Fitting a nanobody to a DUF4440 protein

The surface this nanobody covered, on a DUF4440 domain-containing protein from Sphingomonadales, lay where helices meet strands. It combined a cluster of aromatic and methionine side chains with a charged rim: arginines on one helix, aspartates on a loop. All structures and changes in binding described here came from computation, and none was measured.

Target sequence: MDAALAGFTEAMDRCWLEQRFGDLAAYLAEDVVMVAPGGSQRISGLDAAIESYRAFMRRSEIRAFRAFDHIVTERGPAAVIEYGWHMAWADGDGEHEANGREILALARRDAGWRVIWRMQLTA

Starting nanobody: EVQLVESGGGLVQAGGSLGLSCSASGLILSDSDNGWYRQAPGKQREFVARIPNFFPQSYADTVKGRFTISRDNAKNTVYLQMNSLKPEDTAVYYCSSRTDSDTKYWGQGTLVTVSS

This is the structural model for those sequences.
Amino acid sequence: MDAALAGFTEAMDRCWLEQRFGDLAAYLAEDVVMVAPGGSQRISGLDAAIESYRAFMRRSEIRAFRAFDHIVTERGPAAVIEYGWHMAWADGDGEHEANGREILALARRDAGWRVIWRMQLTA
Amino acid sequence: EVQLVESGGGLVQAGGSLGLSCSASGLILSDSDNGWYRQAPGKQREFVARIPNFFPQSYADTVKGRFTISRDNAKNTVYLQMNSLKPEDTAVYYCSSRTDSDTKYWGQGTLVTVSS
């Protein structure tokens, strides 16, 4: 397994958790696609993806975030990372928590691995 | 002109189920933070559920495990599935959408009555 894939999601999540949204460009492809559970919603492009993180964090105060059970599958210039997560947060409507899983498809690019496709799964 | 139109309200016996829909026009729901709120007679409007863009759904403690929010972006519609209904769930249910500019839109509401 390429060592750059170890800790990839942790480094990416630190960017938005610490509100360094521009740094997500080191992890997300310019043409990234993000897909919601059920496949009914998708957005394309780095700017839209970054804005989705920025918009959530503008309205939310993170209490806890944990990612776990990472499964990495590497096939030449492609990789898939699956992982589970838990998040607790507060907003104008109170305190919340949720669990879920994500699937990231990655491609090797000149400057390193980039997420080209992200899918959220319901818990 | 932005319109949010709720449907699916009605009378249902305690323990029953009801599905609400909220159709949007003049607004793309996938670009916004969508939610359901409710107001019982003599009470303030209270949060029920929210589904933000590409982040986790959230629920009021009083409905967790019984209610499910979902969104179908192809139909530009937000849903609220309500199971195991109780008389205290009786209220007018409102769909909401909050845009990136923090403008919040409300539907006209749909009445849900849960009889004991």

Residues are numbered sequentially along each chain, without an antibody numbering scheme. In the starting model, the binder's CDR2 laid F54, F55 and P56 against the nonpolar cluster, CDR1 and CDR3 approached the target's helix at R58 and R59, and framework residues touched the loops on either side. A script chose the substitutions, applying each set to the best design so far.

The first design carried S58R, in CDR2, and the predicted effect was strongly negative. The serine had rested against the target's W89 and H96, but with arginine the nanobody could not be placed reliably. A long, charged side chain was probably hard to accommodate beside those rings.

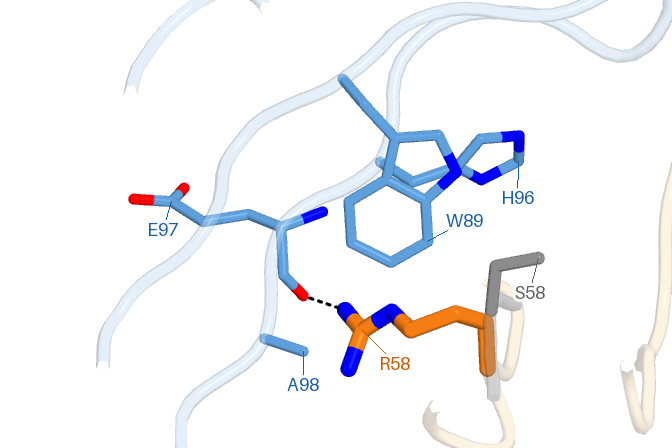
S58R near the target's W89, H96, E97 and A98, with the old side chain in gray, the new one in orange and target residues in blue. Only one of the repeated predictions is pictured each time, with dashes for its possible hydrogen bonds; the text goes by what most predictions agree on, which may be fewer bonds.

With F55T, predicted affinity fell sharply. The binder's F55 had nestled among the target's W16, Y53 and F56, and the threonine version gave no trustworthy model of the complex. A small, polar side chain presumably could not replace a phenyl ring in such aromatic surroundings.

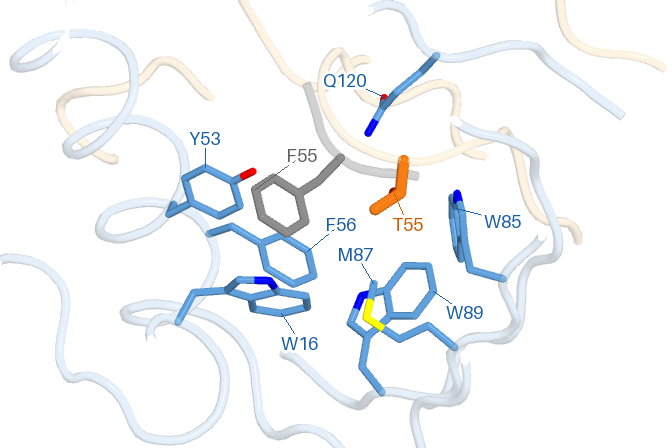
F55T with the target's W16, Y53, F56 and neighboring residues.

S30G/F54W also had a large negative predicted effect. The binder's S30, in CDR1, had only grazed the target's Q41. Its F54 had lain against M34, V35, A36, Q41, R42 and I43, with backbone hydrogen bonds to R118 and Q120. No dependable binding position emerged. Tryptophan may have been too bulky, though the glycine's part could not be separated out.

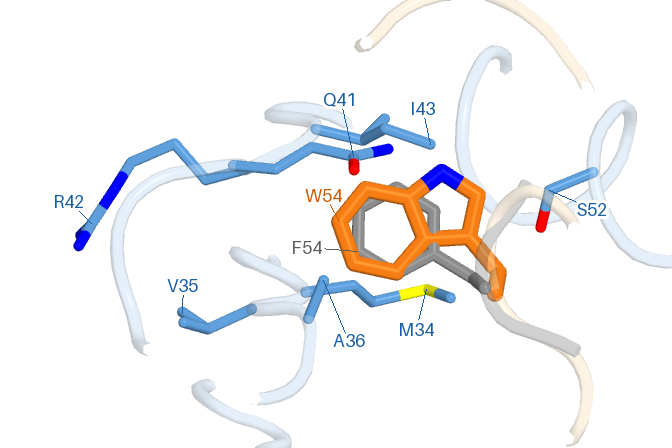
F54W beside the target's M34, V35, A36, Q41, R42 and I43.

In CDR3, D100L/D102S lowered predicted affinity. Leucine removed a negative charge near the target's E51, leaned on that residue and kept the backbone hydrogen bond to R58. Serine, however, gave up the salt bridge from D102 to the target's R59, and the binder's P52 lost contact with F56. Those losses may have outweighed any relief at position 100.

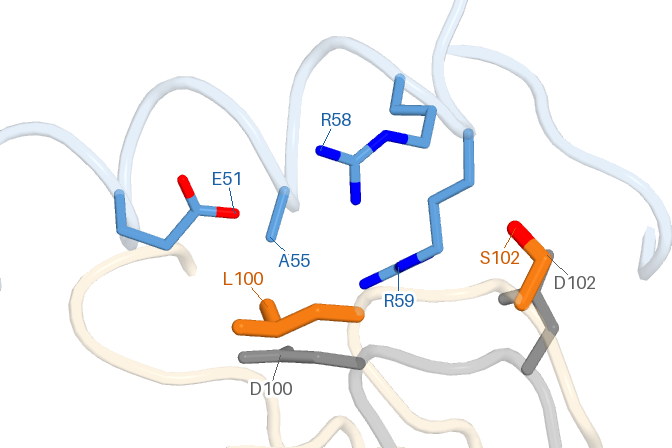
D100L/D102S facing the target's E51, A55, R58 and R59.

For F55L/S58T, the predicted effect was negative. Leucine still touched the target's F56 but traded W16 and Y53 for W85, M87 and W89, while threonine left W89 and H96 and merely brushed E97 and A98. The nanobody shifted, making some new contacts but pulling its framework Y37 and F47 off the target's D93. Either substitution could have unsettled the fit.

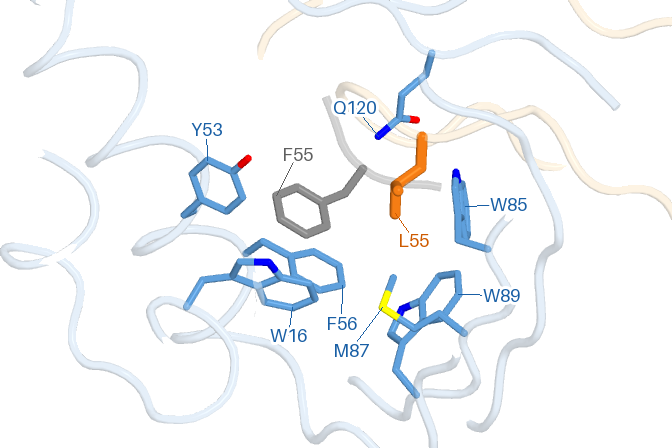
F55L among the target's W16, Y53, F56, W85, M87 and W89.

R50D/R98Q brought a steep fall in predicted affinity. The binder's R50, in CDR2, had formed salt bridges with the target's D91 and D93, while R98, in CDR3, had lain against R59. The new complex was too uncertain to interpret. Putting an aspartate opposite aspartates was a plausible cause, although it was never tried alone.

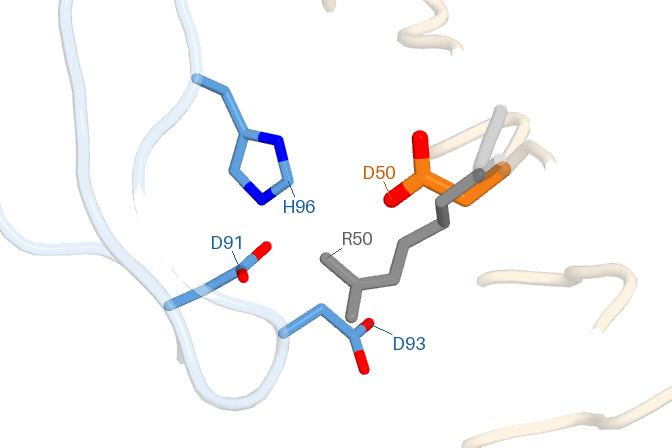
R50D opposite the target's D91, D93 and H96.

N53V/F54M left predicted affinity about the same. The binder's N53 had hydrogen-bonded to the target's Q41, and valine did so through backbone. Methionine covered the same residues as phenylalanine, added S52 and kept the bond to R118, though not to Q120. A flexible nonpolar chain apparently could stand in for the ring. With no gain, the starting nanobody remained the best design so far.

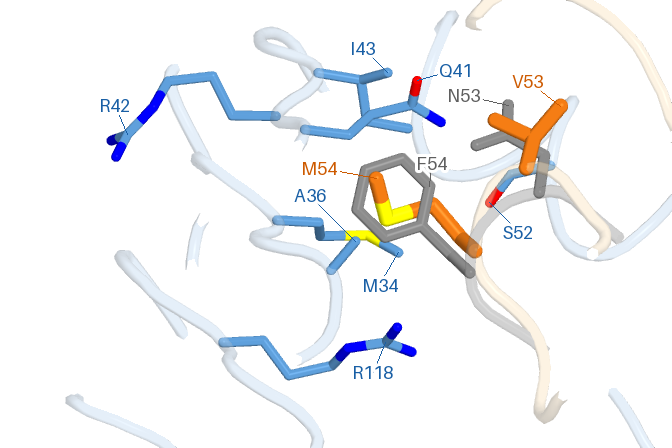
N53V/F54M with the target's M34, Q41, I43, S52 and R118.

The predicted effect of R98I was positive. Arginine had held a positive charge close to the target's R59, and isoleucine kept the contact without the charge. The binder's D102 also gained a salt bridge to R58. Relief of repulsion was the likely explanation, and R98I was carried forward.

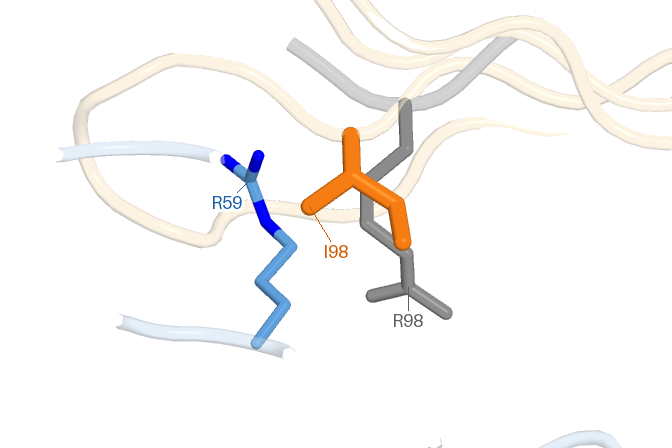
R98I next to the target's R59.

F54M on its own had an essentially neutral predicted effect. Methionine again reached the target's S52 and held the backbone bond to R118, but lost V35 and Q120, and the binder's P56 parted from W89. Gains and losses seemed to balance, and phenylalanine stayed.

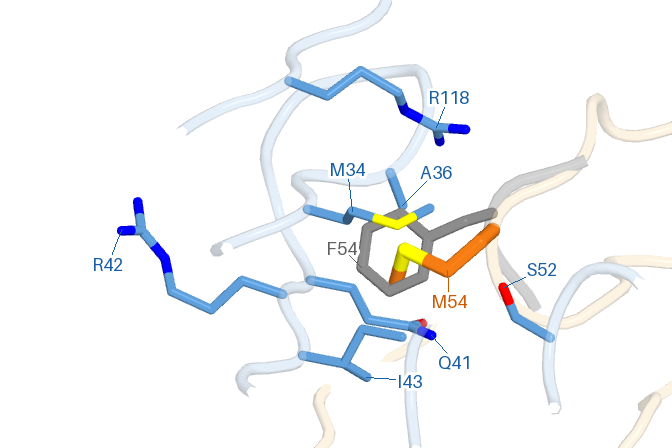
F54M amid the target's M34, A36, Q41, R42, I43, S52 and R118.

With Q57S, in CDR2, predicted affinity rose. Glutamine had only skimmed the target's W89 and A98, and serine skimmed just W89, so the contacts did not explain the gain. The substitution joined R98I in the best design so far.

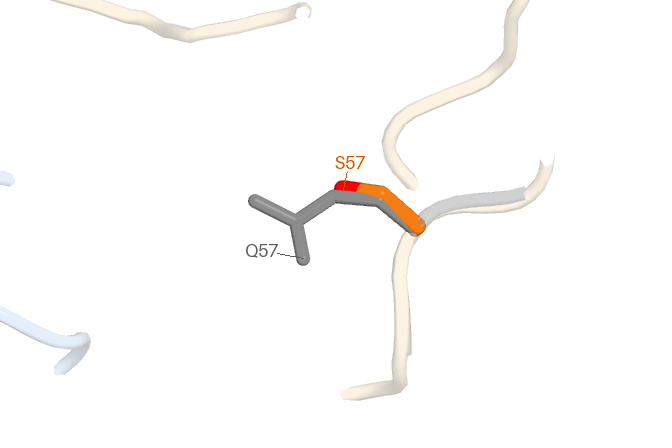
Q57S, with no target residue near enough to be drawn.

F54L/D102G made little difference to predicted affinity and was not kept. Leucine retained the target's M34, I43 and R118 and turned toward the helix at A49, S52 and Y53. Glycine gave up the salt bridges to R58 and R59. Either those bridges mattered little, or the new packing made up for them.

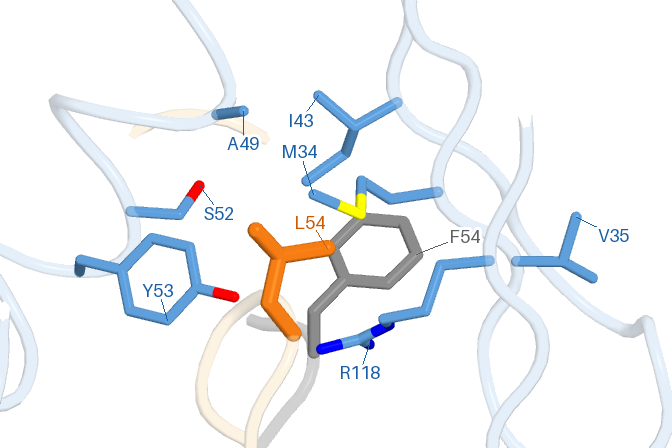
F54L near the target's M34, I43, A49, S52, Y53 and R118.

Predicted affinity dropped a long way with N53H/F55L. The substitutions replaced the binder's hydrogen-bond partner for Q41 and the ring that met W16, Y53 and F56, and no convincing arrangement of the proteins was found. This echoed the earlier leucine at 55, but histidine may have contributed too.

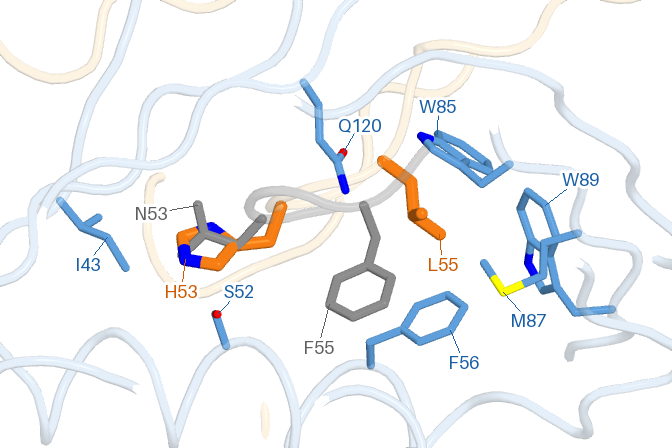
N53H/F55L with the target's I43, S52, F56, W85, M87 and W89.

D33S/F54M had a positive predicted effect. In CDR1, serine gave up the aspartate's salt bridge to the target's R59 and hardly touched it, while methionine sat much as in earlier designs. The binder's R71 regained a backbone hydrogen bond to S40, and R50 lost its bridge to D91. Because F54M alone had been neutral, D33S was the likelier source of the gain, though the contacts gave no clear reason. Both were carried forward.

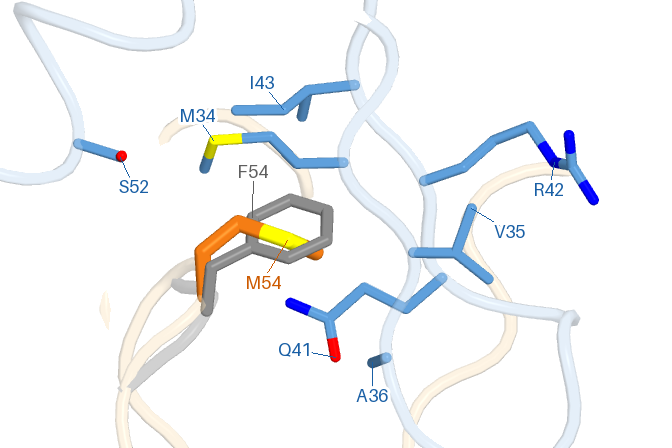
F54M against the target's M34, V35, A36, Q41, I43 and S52.

Next came I98R, and predicted affinity fell. Isoleucine by then touched the target's R59 only lightly. Arginine pressed closer, restoring the pairing of like charges, and the binder's D102 lost its bridge to R58. A recovered bridge from R50 to D91 evidently did not compensate. This supported the case for repulsion, and isoleucine stayed.

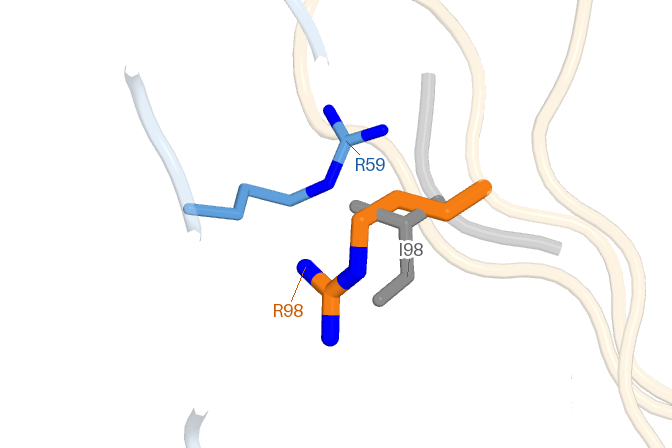
I98R alongside the target's R59.

D100N/K104E, both in CDR3, raised predicted affinity. Asparagine removed the negative charge near the target's E51, settled against it and preserved the backbone hydrogen bond to R58. The framework's R71 and N73 added contacts with Q41 and S40, respectively. Position 104 had no lasting contact as either residue, though reversing its charge could have helped from a distance. The pair was kept, with the credit unresolved.

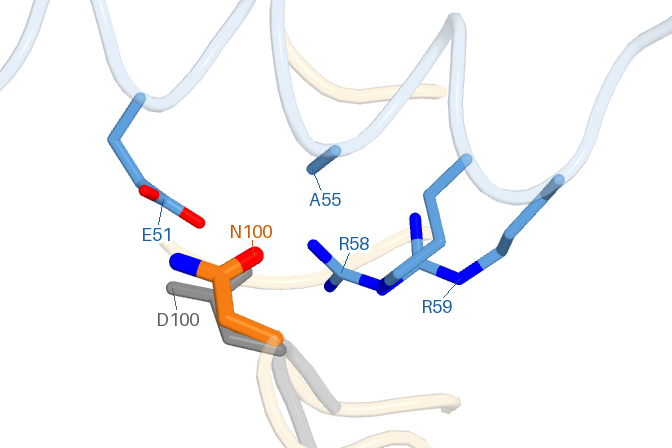
D100N by the target's E51, A55, R58 and R59.

For F55Y, the predicted effect was strongly negative. Tyrosine still met the target's W16, Y53 and F56 and added M87, but the newly gained framework contacts with S40 and Q41 disappeared. Burying a hydroxyl in this largely nonpolar site may have been costly, or may have nudged the nanobody out of position.

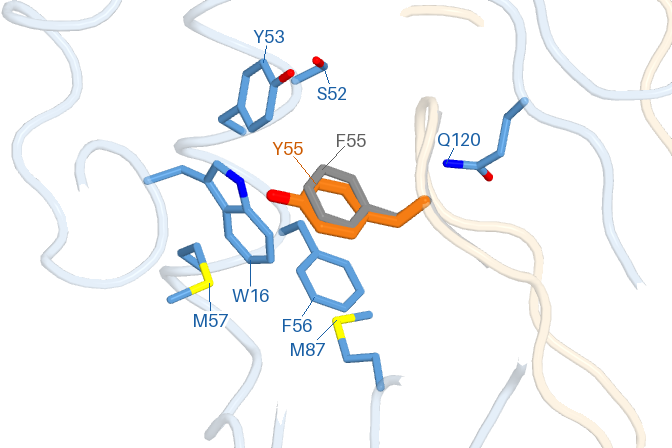
F55Y surrounded by the target's W16, Y53, F56 and M87.

The best design overall carried D33S/F54M/Q57S/R98I/D100N/K104E. Its predicted affinity was far above that of the starting nanobody, and its interface was modelled with confidence.

Final nanobody: EVQLVESGGGLVQAGGSLGLSCSASGLILSDSSNGWYRQAPGKQREFVARIPNMFPSSYADTVKGRFTISRDNAKNTVYLQMNSLKPEDTAVYYCSSITNSDTEYWGQGTLVTVSS

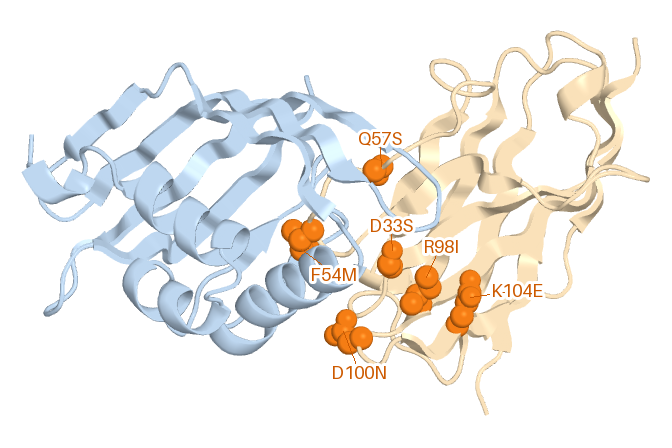
The final complex, with the target in pale blue, the binder in pale orange and side chains that differ from the start as orange spheres.

For this target, the predictions favor a nonpolar CDR2 core. Binder position 55 wanted phenylalanine against the target's W16, Y53 and F56, and every design with threonine, leucine or tyrosine there fared worse. Position 54, by M34 and I43, accepted phenylalanine, methionine and apparently leucine, while tryptophan was suspect. P56 covered W85 and M87, and small serines suited 57 and 58, with arginine at 58 best avoided.

Around that core, the predictions favor keeping the binder's R50, Y37 and F47 against the target's D93, and R71 and N73 against S40 and Q41. Above all, they discourage like charges facing each other: isoleucine beat arginine at 98 beside R59, and the best design had neutral asparagine at 100 beside E51. Salt bridges to the target's helix looked more negotiable, since D102 kept its own in the final design while the one from position 33 proved dispensable.